The target is RPS9 from Opisthokonta.

Target sequence: MGGVIRRRKIATTPRNPWEKSRIIKELQLLGKYGLRNKKELWTILTISKKDKEQARKLLITTDKEEFMTEGRALLNKLFKLGLISGVDFNDEEDIMKCLKDVLNLELGDYLERRLQSCVARVGYGRNMNHARSLITQSQIVLDGRVVNKPGMMIRSENEGKIQINPNSALGKGKKGRFAKKSEKKEEEE

Starting binder sequence: LSAETKRLAMNYINYARAVLAGEDEDGDGELSPEDRQFLREILALFRQESPEAIDIIRNIEDVLNQ

All structures and outcomes here are computed predictions, and none has been confirmed by experiment.

## Round 1: D24M and E49K

With D24M and E49K, predicted affinity falls. Both binder residues start out in salt bridges, Asp24 in a loop with the target's Arg36, and Glu49 on helix 2 with the target's Lys20. Met24 still lies against Arg36 but offers it no countercharge, while Lys49 brings a positive charge up to Lys20. Either change could be responsible, and the starting sequence remains the working design.

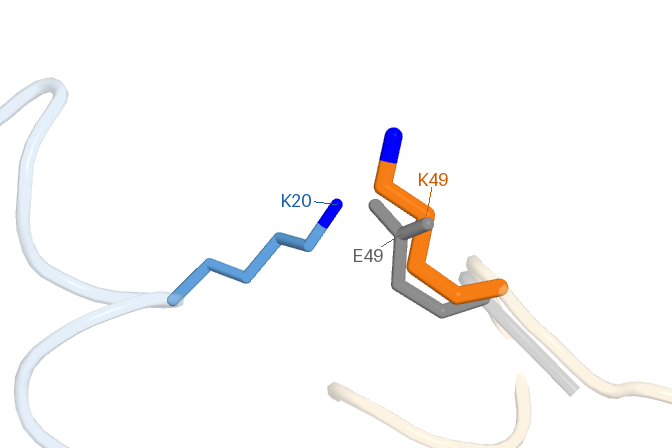
E49K beside the target's Lys20, with the old side chain in gray, the new one in orange and target residues in blue. Here and below, any dashes link polar atoms that lie close in one sampled model; the text follows the consensus of the predictions, so the two can differ.

## Round 2: E34D and F38L

E34D and F38L, both on helix 2, are predicted to weaken binding. The binder's Phe38 nestles among the target's Ile23, Glu26, Leu27, Leu30 and Lys38, whereas the smaller leucine keeps only Lys38. Shortening Glu34 to aspartate gives up its contact with the target's Trp42. The binder's Asp24 also loses its salt bridge, and its Glu41 comes near the like-charged target Glu26. Lost packing is a plausible cause, and neither mutation is kept.

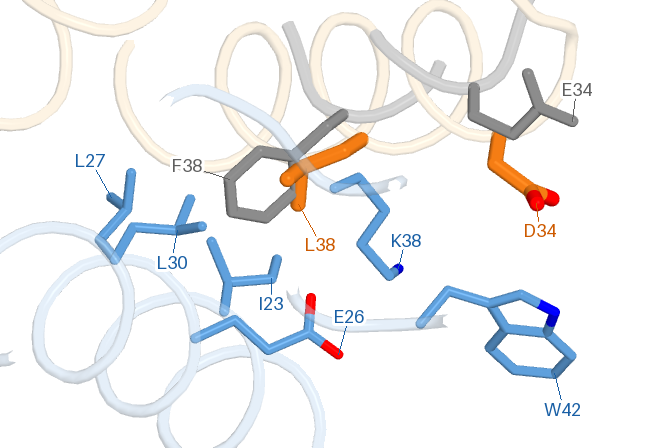
F38L and E34D with the target's Ile23, Glu26, Leu27, Leu30, Lys38 and Trp42.

## Round 3: T5V and L45D

The pair T5V and L45D underperforms in silico. On binder helix 1, Val5 settles against the target's Ile24, which threonine only grazed. On helix 2, Leu45 rests on the target's Ile23 and Lys20, and aspartate holds on to Ile23 alone. A carboxylate against a hydrocarbon side chain is probably costly. The binder's Tyr12 and Tyr15 gain hydrogen bonds to the target's Lys38 backbone and Asn37, respectively, but that does not rescue the pair.

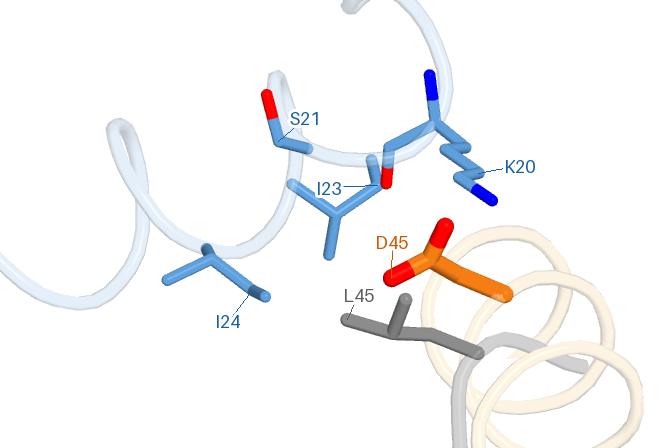
L45D with the target's Lys20, Ser21, Ile23 and Ile24.

## Round 4: L8I and D35E

L8I with D35E is predicted to destabilize the complex. Ile8 on binder helix 1 touches the target's Leu27 and Gln28, just as leucine does. The clearer change is on helix 2, where Asp35 hydrogen-bonds to the backbone of the target's Lys38 and the longer glutamate merely brushes Arg36. The binder's Tyr12 also comes off the target's Leu30. These losses may contribute, and the working design stays as it is.

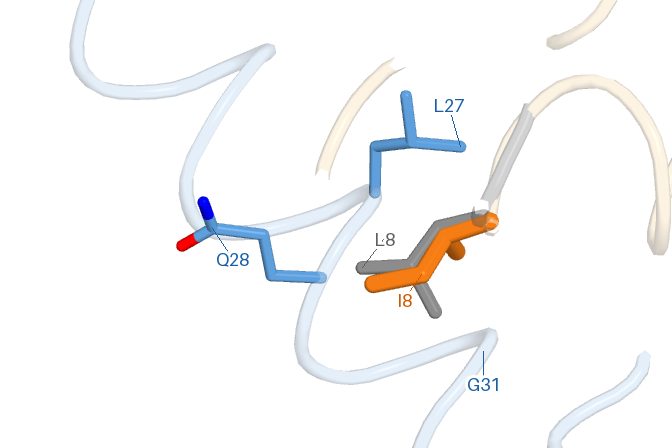
L8I near the target's Leu27, Gln28 and Gly31, with the old binder laid onto the new pose.

## Round 5: E25A and F38L

Combining E25A with F38L gives a design predicted to bind worse. The binder's loop residue Glu25 makes only glancing contact with the target's Arg36 and Thr136, so alanine has little to give up. Leu38 again fails to cover the surface that phenylalanine does, this time just skimming the target's Glu26 and Leu30. The missing ring is the likelier cause, and both mutations are dropped.

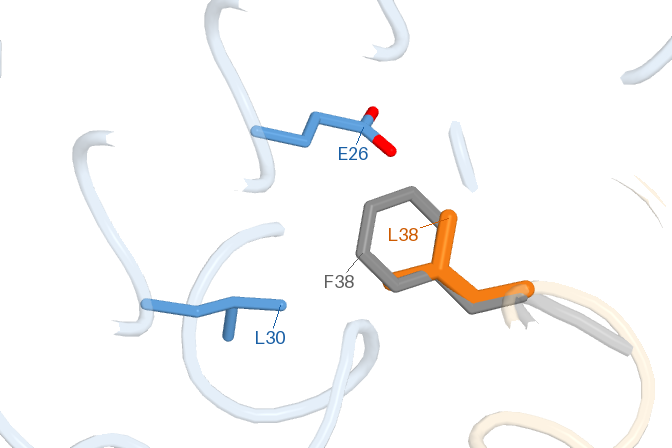
F38L near the target's Glu26 and Leu30, with the old binder laid onto the new pose.

## Round 6: E25Q and F38Y

E25Q and F38Y leave predicted affinity about unchanged. The binder's Gln25 has no lasting contact with the target. Tyr38 preserves all of phenylalanine's packing and adds hydrogen bonds to the backbone of the target's Ile23 and Leu27. Set beside the leucine variants, this suggests that the site favors an aromatic ring. The salt bridge from the binder's Asp24 disappears without a net penalty, so it may be dispensable or offset by the new bonds. The working design does not change.

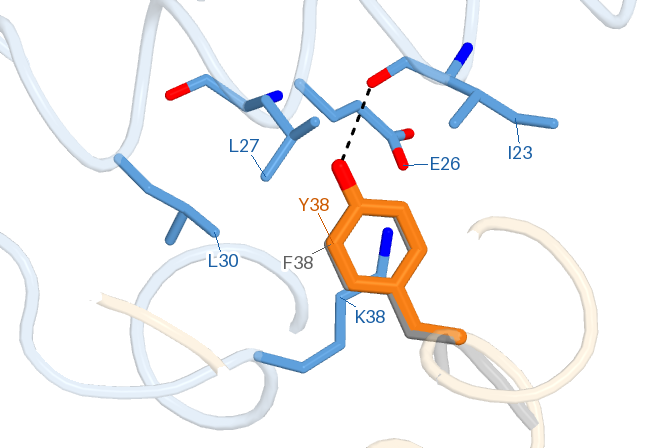
F38Y among the target's Ile23, Glu26, Leu27, Leu30 and Lys38, with the old binder laid onto the new pose.

## Round 7: D35N and L45K

Under D35N and L45K, predicted affinity falls sharply. The binder can no longer be placed reliably, so there are no new contacts to interpret. Asparagine removes the charge from a residue that bonded to the target's Lys38 backbone, and lysine puts a positive charge where Leu45 met the target's Lys20 and Ile23. Repulsion from Lys20 is a reasonable guess, but only that. The pair is discarded.

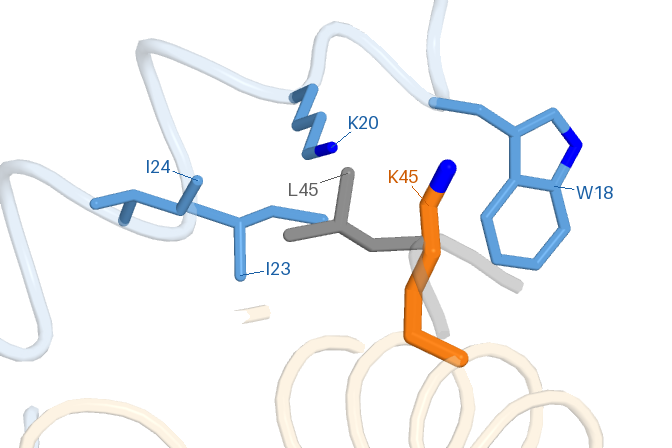
L45K with the target's Trp18, Lys20, Ile23 and Ile24.

## Round 8: D35G and E41W

D35G together with E41W is predicted to weaken binding. Glycine loses Asp35's hydrogen bond to the target and tends to loosen a helix. Further along binder helix 2, Glu41 sits in mixed surroundings, salt-bridged to the target's Arg22, close to its like-charged Glu19 and touching Ile23. Tryptophan retains only the Ile23 contact, so its bulk appears to buy nothing. Neither mutation goes forward.

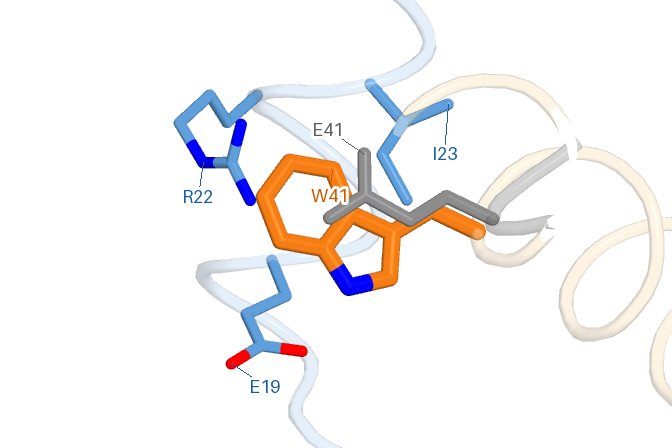
E41W with the target's Glu19, Arg22 and Ile23.

## Round 9: E25K and L45F

The design carrying E25K and L45F is predicted to bind worse. The binder's Lys25 finds no stable partner. Phe45 keeps the target's Lys20 and Ile23 and reaches Ile24 too, but the binder's Ile42 comes away from the target's Leu27. The larger ring may disturb neighboring packing, though lysine near the target's Arg36 could also be unfavorable. The working design stands.

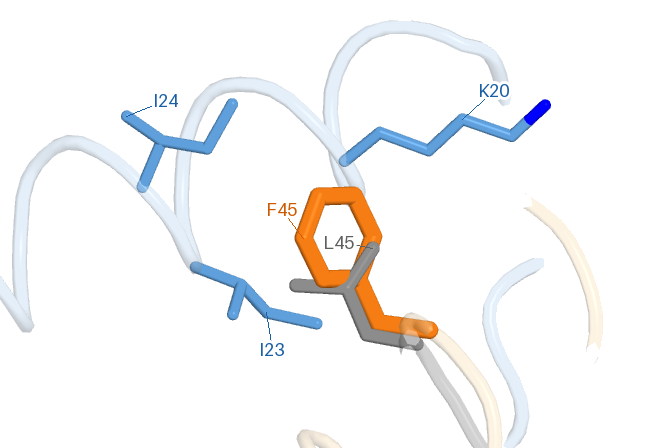
L45F with the target's Lys20, Ile23 and Ile24.

## Round 10: F38L and L45W

F38L and L45W are predicted to destabilize the complex severely, and no trustworthy binding arrangement emerges. In the working design, both helix 2 residues touch the target's Ile23. Shrinking one while greatly enlarging the other plausibly spoils the fit along that target helix. The drop exceeds those of the earlier F38L pairs, which casts suspicion on tryptophan or on the combination. Both are set aside.

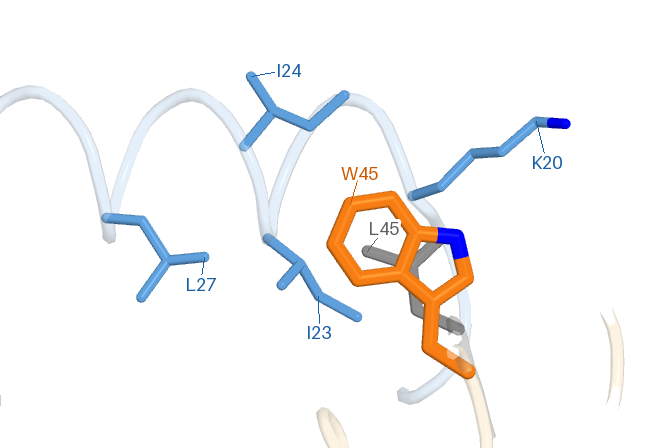
L45W with the target's Lys20, Ile23, Ile24 and Leu27.

## Round 11: Y12E and I42L

With Y12E and I42L, predicted binding holds roughly steady. Glu12 on binder helix 1 still touches the target's Leu30, presumably through its methylene groups, and Leu42 on helix 2 takes over isoleucine's contact with the target's Leu27. Both positions seem to tolerate a replacement that preserves the packing. With no clear gain, the starting sequence is still the working design.

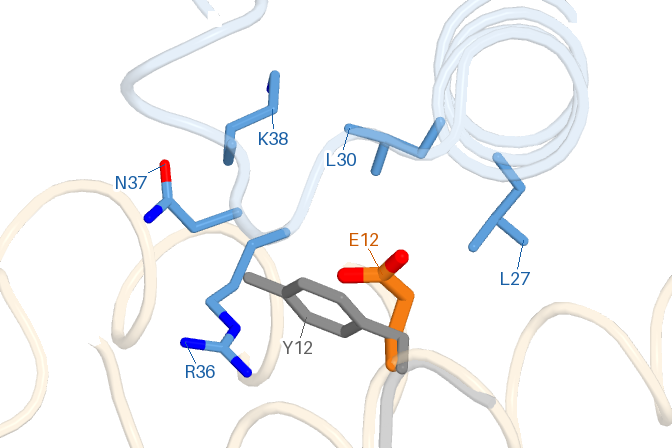
Y12E with the target's Leu27, Leu30, Arg36, Asn37 and Lys38.

## Round 12: E34F and E41K

With E34F and E41K on helix 2, predicted affinity rises. Phe34 lies against the target's Trp42 as glutamate did, but an aromatic ring is a more natural partner for the indole. Lys41 keeps the contact with the target's Ile23 and ends the repulsion with Glu19, although it forfeits the salt bridge to Arg22 and sits near the positive charges of Arg22 and Lys38.

The binder's Tyr12 and Tyr15 gain the hydrogen bonds seen in round 3, while its Asp35 loses the bond to the target's Lys38 backbone and its Phe38 leaves Ile23. Better packing on Trp42 is an attractive explanation, but neither mutation is tested alone. Both enter the working design.

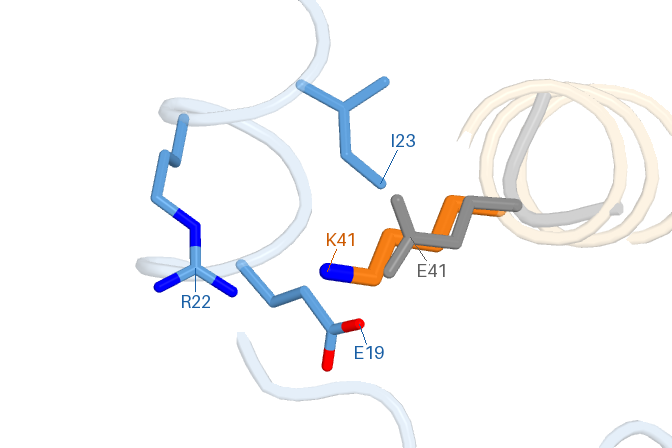
E41K with the target's Glu19, Arg22 and Ile23.

## Round 13: D26W and L64D

Added to the new working design, D26W and L64D are predicted to weaken binding greatly. The binder's loop residues Glu25 and Asp26 both form salt bridges with the target's Arg36 in that design. Trp26 instead leans on Arg36 and Thr136, the binder shifts, and both bridges go, as does the hydrogen bond from the binder's Tyr12. Position 64 on helix 3 has no steady target contact before or after, though an aspartate there could unsettle the binder's own fold. The pair is not kept.

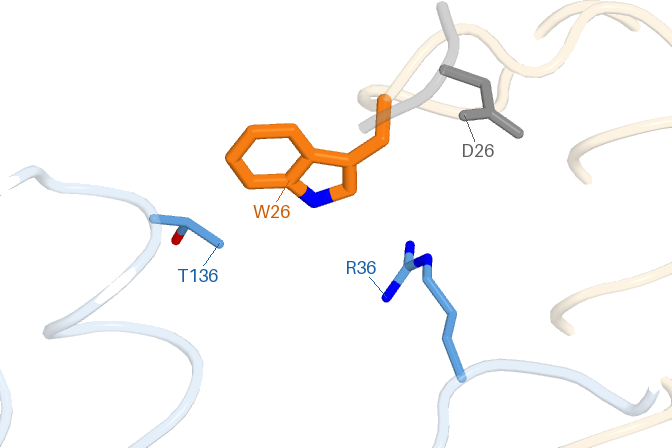
D26W with the target's Arg36 and Thr136.

## Round 14: R40M and L45Q

R40M and L45Q underperform in silico by a wide margin. Neither arginine nor methionine at binder position 40 engages the target consistently. Gln45 stays against the target's Lys20 but loses Ile23, and the binder's Glu25 lets go of the target's Arg36. With charged, polar and aromatic replacements for Leu45 all appearing in poorer designs, the site seems to want both leucine's size and its nonpolar character. The working design is unchanged.

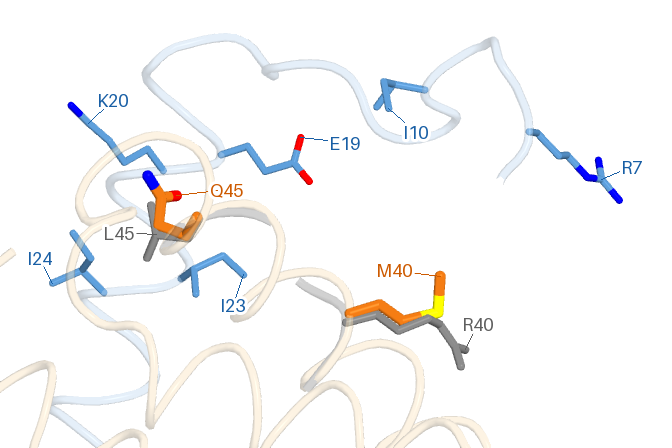
L45Q and R40M with the target's Arg7, Ile10, Glu19, Lys20, Ile23 and Ile24.

## Round 15: L8G and Q48G

L8G and Q48G are predicted to strengthen binding. Both remove contacts: Gly48 on helix 2 gives up the target's Arg15, and Gly8 on helix 1 only brushes the target's Leu27, Leu30 and Gly31, where leucine lay against Leu27 and Gln28. The binder shifts, bringing its Leu1, Glu4 and Thr5 onto the target's Ile24, Lys32 and Leu27, respectively, while its Phe38 leaves Glu26 and Leu30.

Removing bulk at position 8, which isoleucine did not do, may let helix 1 settle closer. The contacts do not fully explain the gain, however, and Q48G could share in it. Both mutations are kept.

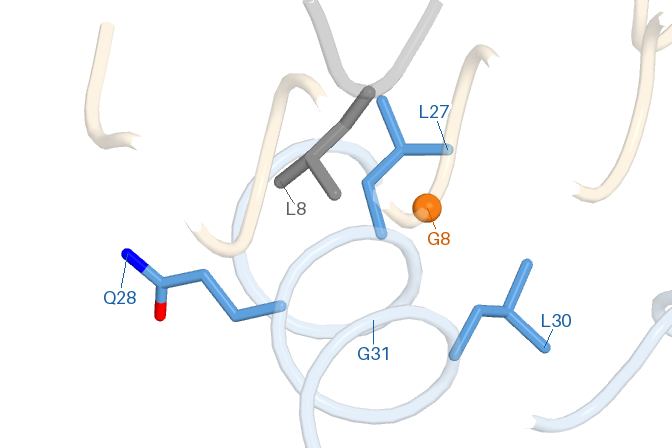
L8G with the target's Leu27, Gln28, Leu30 and Gly31.

## What the target wants

The best design overall carries L8G, E34F, E41K and Q48G. It is predicted to bind better than the start, with a confidently modelled interface.

Final binder sequence: LSAETKRGAMNYINYARAVLAGEDEDGDGELSPFDRQFLRKILALFRGESPEAIDIIRNIEDVLNQ

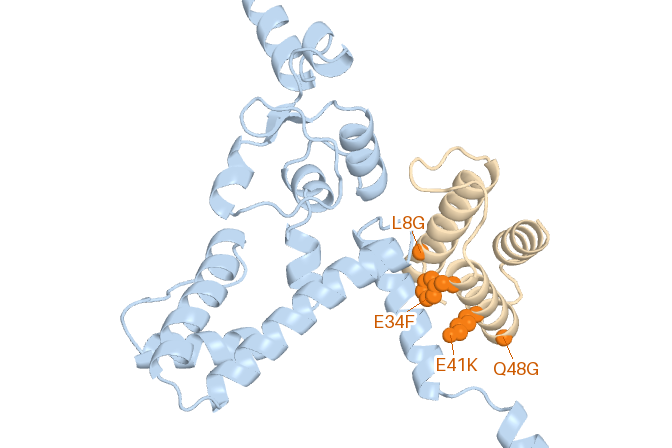
The whole final complex, with the target in pale blue, the binder in pale orange and side chains that differ from the start as orange spheres.

The predictions favor a nonpolar face on binder helix 2 against the target's Ile23, Ile24 and Leu27: phenylalanine or tyrosine at 38, isoleucine or leucine at 42, and leucine at 45. They also favor the pairing of Phe34, on the target's Trp42 and Lys38, with Lys41, which in the final model forms a salt bridge to the target's Glu19. The binder's Glu49 supplies a countercharge for the target's Lys20.

On helix 1, the favored design has glycine at 8, tested only alongside glycine at 48 on helix 2. The binder's Asn11 hydrogen-bonds to the backbone of the target's Leu30 and Leu35, and its Tyr12 and Tyr15 cover the region around the target's Arg36, Asn37 and Lys38, although position 12 tolerated glutamate earlier.

The predictions argue against leucine at binder position 38, a charged, polar or bulky residue at 45, and lysine at 49. They more tentatively discourage replacing Asp35 or putting hydrophobic residues at loop positions 24 and 26, near the target's Arg36. Since every mutation came with a partner, these preferences are inferences, firmest at 38 and 45, where the pattern repeats.